# Antibody variants against a Bacillaceae acyl carrier protein

The target is an acyl carrier protein from Bacillaceae, or possibly one domain of it: MEINNECFIKILKQFVKQDIEDNWETNLGDLGIDSMASIEVLLEIEENYNISFPDELLTADTFSSAKSLWESLELLLVNEGSENEGIV

The starting antibody Fv, numbered sequentially along each chain: VH: EVHLVESGGALVKPGGSLKLSCAASGFSIIFDQMSWVRQTPDKRLEWVATIPPAIDLTYYPDSVKGQFTISRDNAKNTLYLQMSSLKSEDTAMYYCSIKENPDMHYWGQGTSVTVSS VL: DVLMTQTPLSLPVSLGDQASISCKSSQSLLRGGSYRYLEWYLQKPGQSPKLLVYKGSKLASGVPDRFSGSGSGTDFTLKISRVEAEDLGTYYCFQKFQKPRAFGGGTKLEIK

This is the structural model for those sequences.
Amino acid sequence: MEINNECFIKILKQFVKQDIEDNWETNLGDLGIDSMASIEVLLEIEENYNISFPDELLTADTFSSAKSLWESLELLLVNEGSENEGIV
Amino acid sequence: EVHLVESGGALVKPGGSLKLSCAASGFSIIFDQMSWVRQTPDKRLEWVATIPPAIDLTYYPDSVKGQFTISRDNAKNTLYLQMSSLKSEDTAMYYCSIKENPDMHYWGQGTSVTVSS
Amino acid sequence: DVLMTQTPLSLPVSLGDQASISCKSSQSLLRGGSYRYLEWYLQKPGQSPKLLVYKGSKLASGVPDRFSGSGSGTDFTLKISRVEAEDLGTYYCFQKFQKPRAFGGGTKLEIK
């Protein structure tokens, strides 16, 4: 299932001047997101989406690109929506 | 320009139900976090429901959990608050709000709900 | 739950006065080196609330610089350097640090 990513892109635009969609797989560090900015990006995402990233997703791989970060978020959003429905 | 208009407030007897609407223009409601906030007659503000962008992962405080349901109709660009088992303490002005950016939030004018015998 | 306590409940002023409003949280609101989850709102008579300060100290769009927010730990302050008639109304602090999100009880800024 694909979830709309416009809010996620708007969040990243607060930190990155380059076009996010043209740089979907570009290393976020190369776009100017250092360790401190990565924390701010995380906190902005968690606040907007009302979720918390588990510690196992707080890795360099997750924050390597907009794509990696989005895919991790999307997985969390899908799993949060299905946890209370049990096995299917 | 973002514009929010609430409607559906009414005088209702205890135990009754009511559905509030918030019609949005100037943006698509799928893209931003939206909330319902109520203001009781003593002017206290209480956050009562939130729906995140793009998904129906909703949140409520314990005071209204199981009583209120936030939802949206993306085709109508409209946010809803379904209220059931209404009590006198639910009497309030109900606002919808949107966080468009960290520095820019919008609120509607509110719709009044009175729960009285 | 995080409790938000505002003082004073009512603050009578003359136009041109300096005003200071206190908000205290029951636990620290620091996360990631900032107080990004603290906001201040103004509700003018007959209007809906409007954002004044976000992330603890940053002025929202269109807010004049006579407003300032500050604080650390659990103690937060909103200051108005020279009160104007358009500043009258009720001020609320708000935390979205921990669910449930919560407003302070409000401080009414009114003419003496």

All structures and binding outcomes here are computed predictions rather than measurements.

## Around the target's Tyr49 and Glu47

What happens with phenylalanine in place of heavy-chain Pro53 and glutamate in place of light-chain Arg101? In the starting design, which is the first parent, the proline rests against target Cys7 and Tyr49, and the arginine forms a salt bridge with Glu47.

The predicted effect is negative, and the parent stays. No reliable bound arrangement emerges. A bulky ring may not fit where proline sits, and glutamate may repel target Glu47.

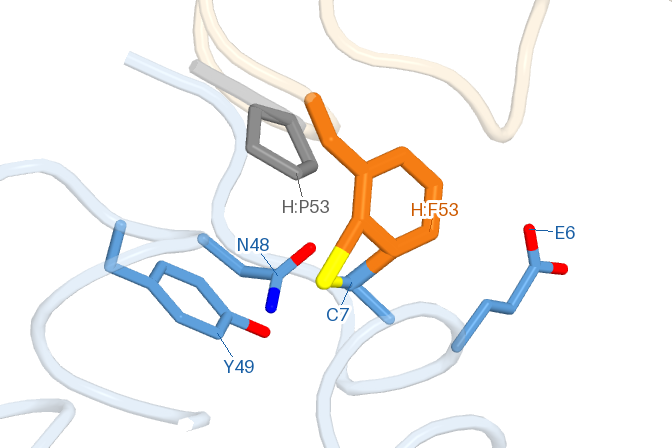
Phenylalanine in place of heavy-chain Pro53 near target Cys7 and Tyr49, with the old side chain gray, the new one orange and target residues blue. Throughout, dashed lines are the polar contacts of just the one model drawn; the description keeps to bonds found in a majority of the models.

How about arginine in place of light-chain Gly32 and lysine in place of light-chain Arg101? The glycine only grazes target Ile39 and Leu43, while Arg101 pairs with Glu47.

Predicted affinity rises, and this variant becomes the parent. The new arginine lies against target Leu42 and Leu43, pairs with Glu46 and hydrogen-bonds to the Phe53 backbone. The lysine gives up the salt bridge and just brushes target Asn50. Arginine's greasy stem and charged tip plausibly suit this mixed patch, though neither edit is tested alone.

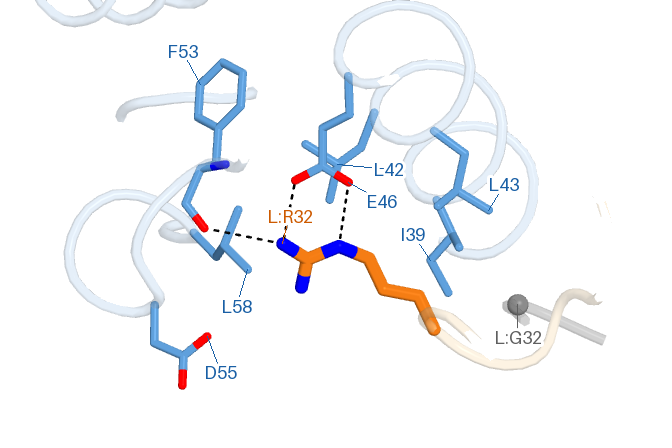
Arginine in place of light-chain Gly32, with target Leu42, Leu43, Glu46 and Phe53.

What follows from tyrosine in place of Asp32, glycine in place of Ile55 and asparagine in place of Leu57, all heavy-chain edits? The old residues respectively pair with target Lys10, touch Leu77 and touch Glu80.

This variant is inferior by the score. Tyrosine meets target Lys10 without a salt bridge, glycine makes no lasting contact, and asparagine only skims its surroundings. Losing both a charge pair and hydrophobic contact may explain it.

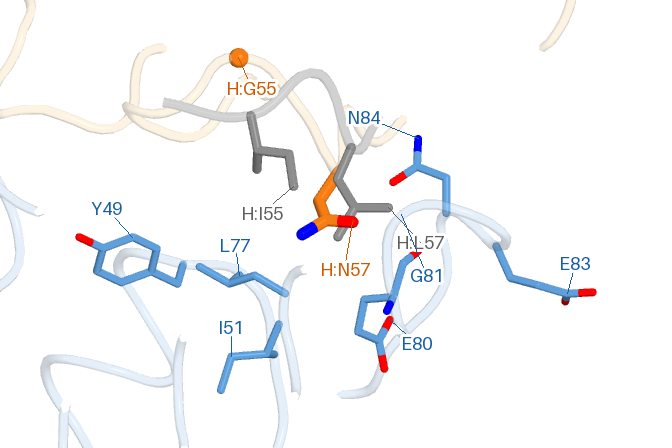
Asparagine in place of heavy-chain Leu57 and glycine in place of heavy-chain Ile55, near target Leu77 and Glu80.

## The light-chain CDR-L1 loop and its partners

What comes of glycine in place of light-chain Arg32 and proline in place of light-chain Arg36? The first holds the target patch around Glu46. The second pairs with target Glu40, Glu44 and Glu47 and leans on Leu43.

The modelled interface deteriorates. Glycine only brushes target Ile39, and proline has no stable partner. Neighbors pick up contact with target Leu43, but this probably cannot make up for two positive charges lost beside an acidic helix.

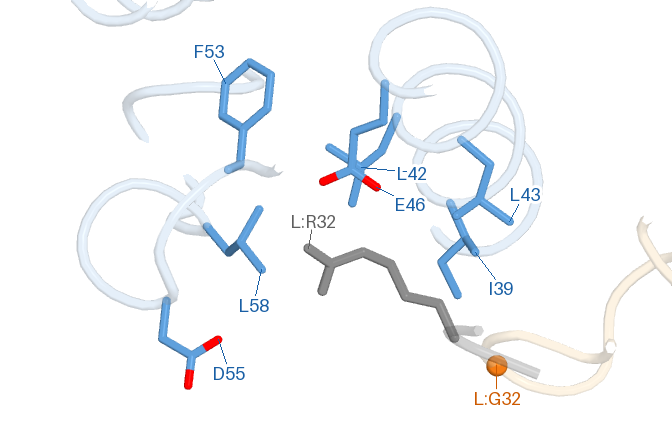
Glycine in place of light-chain Arg32, beside target Ile39, Leu43 and Glu46.

And if glycine in place of light-chain Arg32 comes with phenylalanine in place of heavy-chain Ile55 and histidine in place of light-chain Lys99? The arginine pairs with target Glu46, the isoleucine touches Leu77, and the lysine hydrogen-bonds to the Asn50 backbone.

Predicted affinity falls sharply. The complex cannot be modelled with confidence, so new contacts are unknown. Shedding positive charge against this acidic surface may contribute.

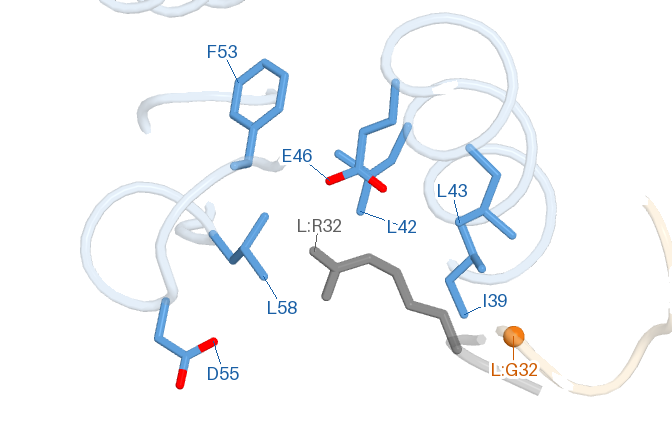
Glycine in place of light-chain Arg32, with target Leu42, Glu46 and Phe53.

What about tryptophan in place of heavy-chain Tyr59, arginine in place of heavy-chain Asn101 and lysine in place of light-chain Tyr37? Tyr59 hydrogen-bonds to the backbone of target Asn50, Asn101 grazes target Lys10, and Tyr37 rests on target Glu47.

The predicted effect is negative. Tryptophan scarcely reaches target Asn50, and the new arginine finds no partner. Lysine pairs with target Glu47 while light-chain Arg36 loses that pairing, so the added charge seems only to trade one salt bridge for another.

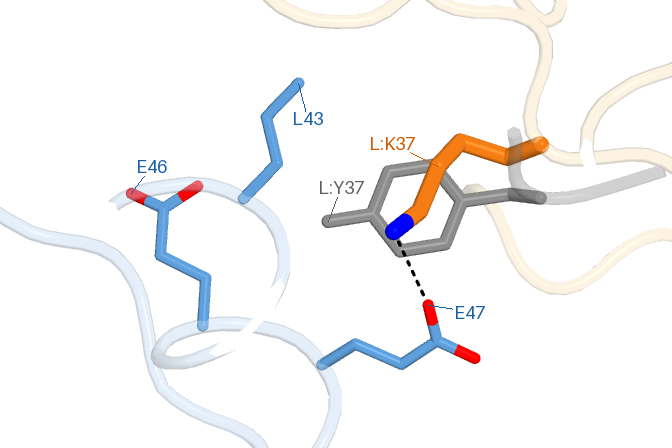
Lysine in place of light-chain Tyr37, beside target Leu43, Glu46 and Glu47.

## The heavy-chain loops and the acidic helix

How does a variant fare with alanine in place of heavy-chain Pro53, aspartate in place of heavy-chain Thr58 and glycine in place of light-chain Ser34? The proline sits against target Cys7 and Tyr49, while the other two lightly touch Asn84 and Leu43, respectively.

It is far inferior by the score, with no dependable binding geometry. Since a small replacement for proline accompanies a loss just as a large one does, the ring's particular shape may matter, although other edits cloud both cases.

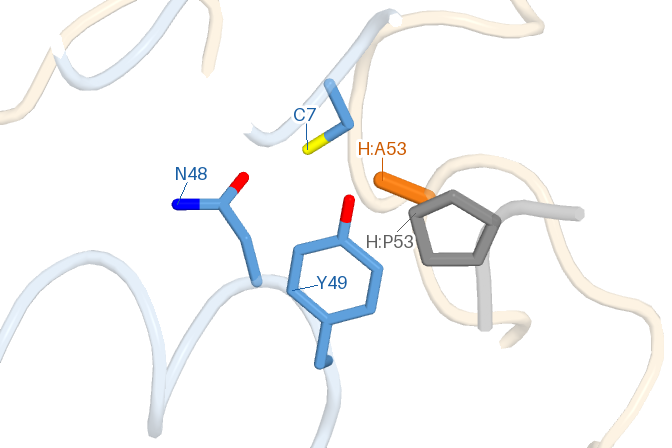
Alanine in place of heavy-chain Pro53, near target Cys7, Asn48 and Tyr49.

What results from arginine in place of heavy-chain Ile55 and tyrosine in place of light-chain Arg36? The isoleucine touches target Leu77, and the old arginine pairs with the acidic helix.

Predicted affinity falls. The new arginine keeps contact with target Leu77 and hydrogen-bonds to its backbone, but tyrosine makes no lasting contact. The antibody shifts, and heavy-chain Gln33 loses its bond to the backbone of target Asn48. The missing salt bridges are a likely cause.

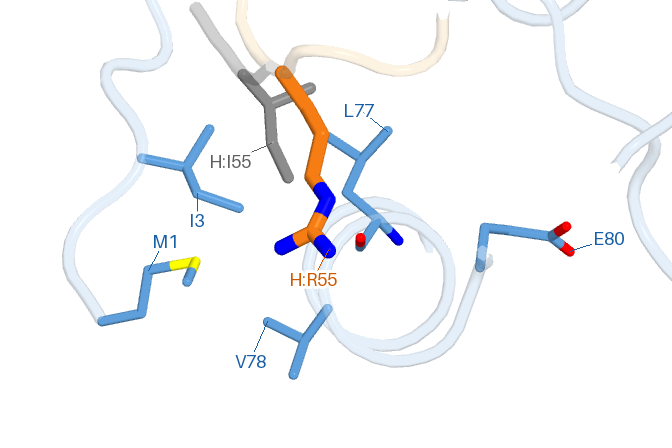
Arginine in place of heavy-chain Ile55, beside target Ile3, Leu77 and Glu80.

What is the effect of arginine in place of heavy-chain Lys99 and glycine in place of light-chain Ser34? The lysine pairs with target Glu47, and the serine skims Leu43.

The modelled interface deteriorates. Arginine reaches both Glu44 and Glu47 on the target, but glycine touches nothing steadily, and light-chain Arg32 and Arg36 come away from target Leu43. That lost packing, perhaps from a looser loop, may outweigh the extra salt bridge.

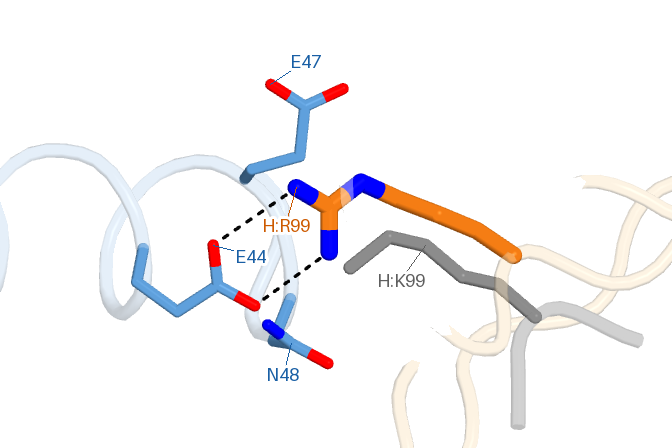
Arginine in place of heavy-chain Lys99, with target Glu44, Glu47 and Asn48.

What about leucine in place of heavy-chain Thr58 and isoleucine in place of light-chain Arg36? The threonine just reaches target Asn84, while the arginine engages Glu40, Glu44 and Glu47.

The predicted effect is negative. Neither new side chain holds the target, the antibody shifts, and light-chain Arg31 loses its salt bridge to target Glu46. Like proline and tyrosine, isoleucine cannot pair with glutamate, which suggests that this position needs its charge.

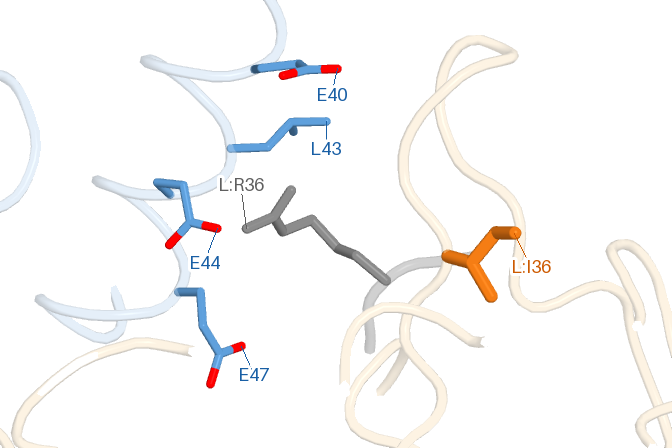
Isoleucine in place of light-chain Arg36, facing target Glu40, Leu43, Glu44 and Glu47.

## Near the target's N-terminus

What happens with asparagine in place of heavy-chain Phe31 and histidine in place of heavy-chain Ala54? Both old residues touch target Asn4, and the phenylalanine also meets Glu6.

Predicted affinity is about level, so the parent stays. Asparagine hydrogen-bonds to target Glu6 and touches Cys7, and histidine keeps the Asn4 contact. Heavy-chain Tyr59 lets go of target Asn50, so gains and losses may cancel.

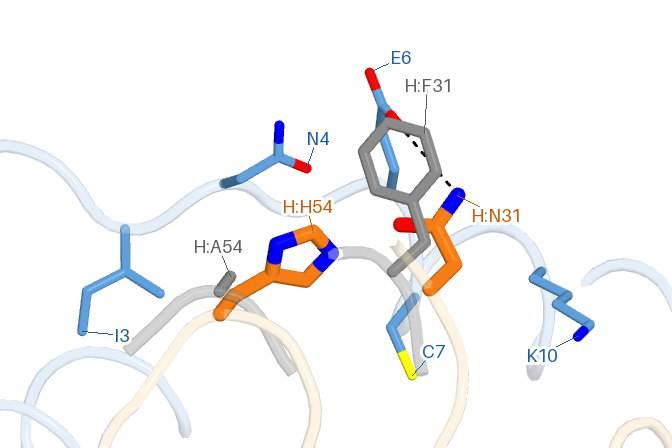
Asparagine in place of heavy-chain Phe31 and histidine in place of heavy-chain Ala54, near target Asn4, Glu6 and Cys7.

And with tyrosine in place of Ile30, valine in place of Phe31 and glycine in place of Ala54, all in the heavy chain? The isoleucine has no stable contact, the phenylalanine touches target Asn4 and Glu6, and the alanine touches Asn4.

The modelled interface improves greatly, and this variant becomes the parent. Tyrosine takes over target Asn4, valine keeps Glu6, and glycine grazes Ile3 and Asn4. Farther off, heavy-chain Tyr59 trades its hydrogen bond to target Asn50 for one to Glu80. The two smaller residues may make room for the new ring, but no single edit can be credited.

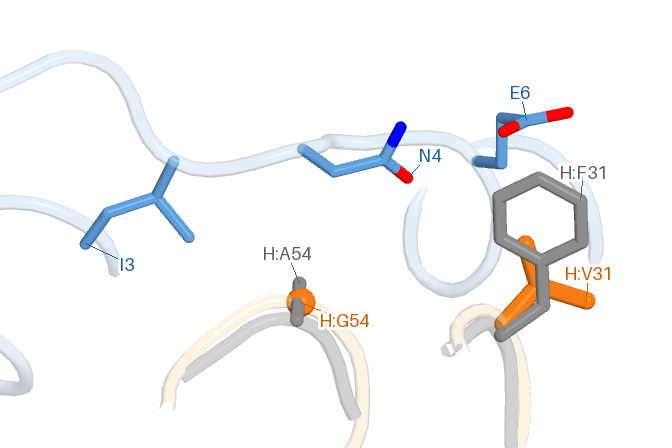
Valine in place of heavy-chain Phe31 and glycine in place of heavy-chain Ala54, beside target Ile3, Asn4 and Glu6.

## The CDR-H2 loop beside the target's Leu77 and Glu80

What follows from proline in place of heavy-chain Leu57, aspartate in place of heavy-chain Tyr59 and asparagine in place of light-chain Arg31? The leucine touches target Leu77 and Glu80, the tyrosine spans Asn50 and Glu80, and the arginine bonds to Glu46 and Ser52.

Predicted affinity falls steeply. Proline retains only target Glu80, aspartate hardly reaches Asn50, and asparagine merely brushes Leu43. The lost polar bonds, along with a new negative charge near Glu80, probably account for the drop.

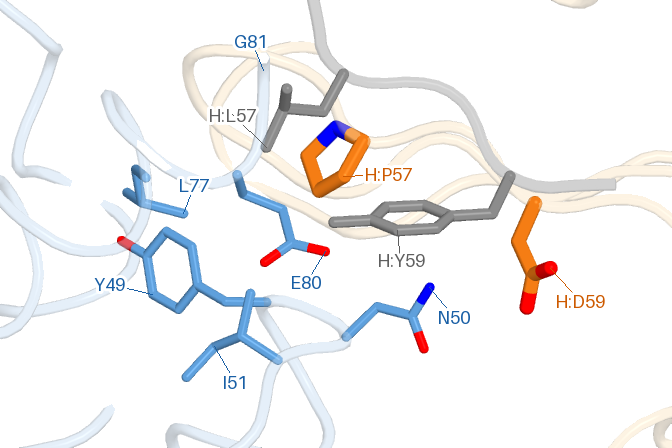
Proline in place of heavy-chain Leu57 and aspartate in place of heavy-chain Tyr59, near target Asn50, Leu77 and Glu80.

How about serine in place of Tyr30, methionine in place of Leu57 and leucine in place of Glu100, all heavy-chain edits? The tyrosine rests on target Asn4, Leu57 meets target Leu77 and Glu80, and the glutamate's backbone hydrogen-bonds to target Lys10.

By the score, this variant is inferior. The backbone bond survives, as it needs no particular side chain. Serine loses target Asn4, methionine trades Leu77 for Asn84, and heavy-chain Tyr59 releases target Glu80. Any of these losses could contribute.

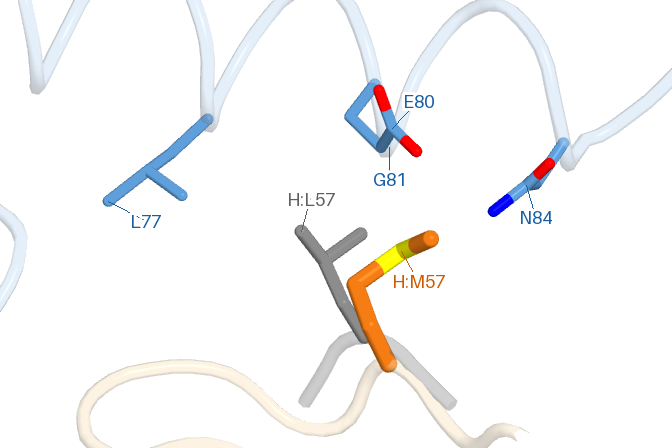
Methionine in place of heavy-chain Leu57, with target Leu77, Glu80 and Asn84.

What comes of leucine in place of heavy-chain Pro53 and phenylalanine in place of heavy-chain Tyr59? The proline touches target Cys7 and Tyr49, and the tyrosine rests on Asn50 and hydrogen-bonds to Glu80.

The predicted effect is strongly negative. Leucine keeps only target Cys7, and phenylalanine, lacking a hydroxyl, keeps only Asn50. Heavy-chain Tyr30 and Val31 also lose their contacts, suggesting that the edits unsettle the neighboring loop.

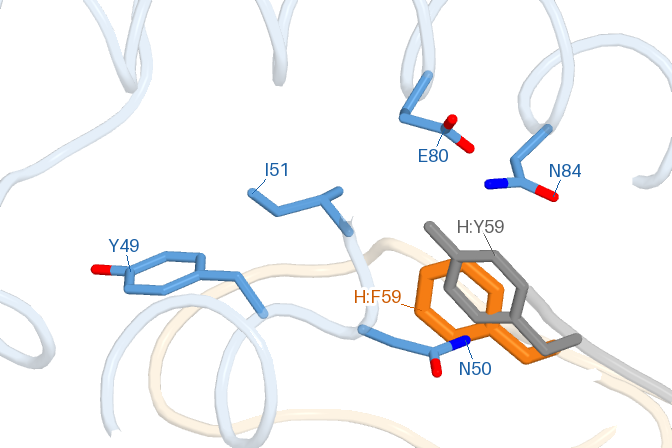
Phenylalanine in place of heavy-chain Tyr59, near target Asn50 and Glu80.

What happens with asparagine in place of heavy-chain Leu57, phenylalanine in place of light-chain Gly33 and proline in place of light-chain Gln98? The leucine lies against target Leu77 and Glu80, and the other two have no lasting contact.

Predicted affinity rises, and all three edits are kept. Asparagine hydrogen-bonds to the backbone of target Leu77, a bond absent from the earlier variant in which it accompanies glycine at heavy-chain position 55. It may therefore depend on its neighbors. The light-chain edits make no steady contact, so contacts cannot explain any part they play.

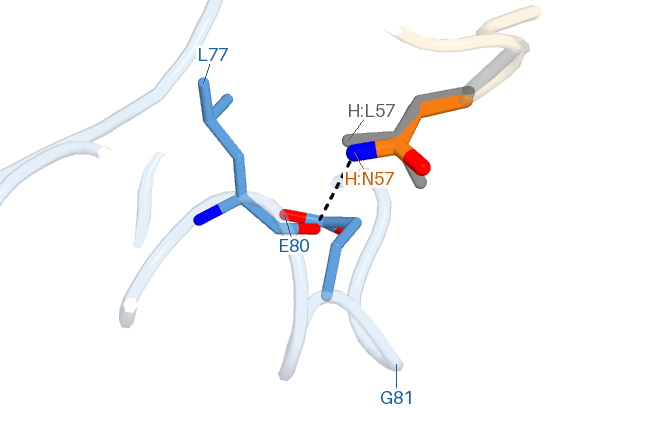
Asparagine in place of heavy-chain Leu57, beside target Leu77, Glu80 and Gly81.

## The whole interface

That variant is the best overall, far superior to the start by the score and with a confidently modelled interface. It carries new heavy-chain Tyr30, Val31, Gly54 and Asn57, and new light-chain Arg32, Phe33, Pro98 and Lys101.

Its sequence: VH: EVHLVESGGALVKPGGSLKLSCAASGFSIYVDQMSWVRQTPDKRLEWVATIPPGIDNTYYPDSVKGQFTISRDNAKNTLYLQMSSLKSEDTAMYYCSIKENPDMHYWGQGTSVTVSS VL: DVLMTQTPLSLPVSLGDQASISCKSSQSLLRRFSYRYLEWYLQKPGQSPKLLVYKGSKLASGVPDRFSGSGSGTDFTLKISRVEAEDLGTYYCFQKFPKPKAFGGGTKLEIK

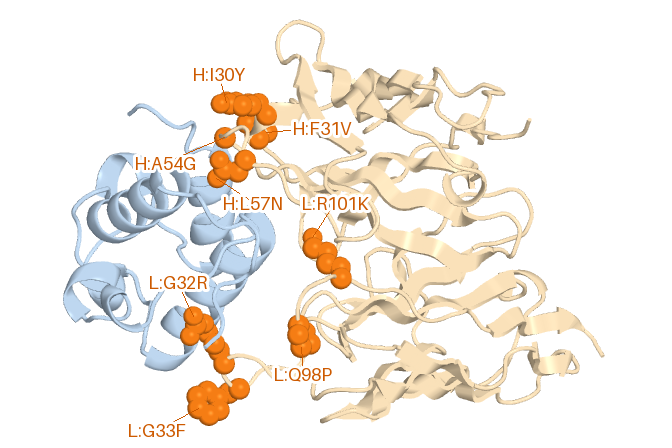
The final complex, with the target pale blue, the binder pale orange and side chains that differ from the start as orange spheres.

The predictions favor long, positive side chains along the target's Glu40, Glu44, Glu46 and Glu47. Light-chain Arg31, Arg32, Arg36, Lys55 and Lys96 and heavy-chain Lys99 supply the charge, with Arg32 and Arg36 also covering target Leu43.

Elsewhere they favor close fit and well-placed polar groups from the heavy chain. Asp32 pairs with target Lys10, and Gln33 bonds to the backbone of target Glu47 and Asn48. Compact Pro53 fits against target Cys7 and Tyr49, while aromatic Tyr30 and small Val31 cover target Asn4 and Glu6. Hydrophobic Ile55 and polar Asn57 share target Leu77, and Tyr59 offers its hydroxyl to target Glu80.

Although edits are only tested in groups, the predictions argue against removing the CDR-L1 arginines, replacing heavy-chain Pro53, Ile55 or Tyr59, or bringing new acidic residues near the target's glutamates. Further positive charge is not reliably favored, particularly when existing salt bridges or packing are lost with it.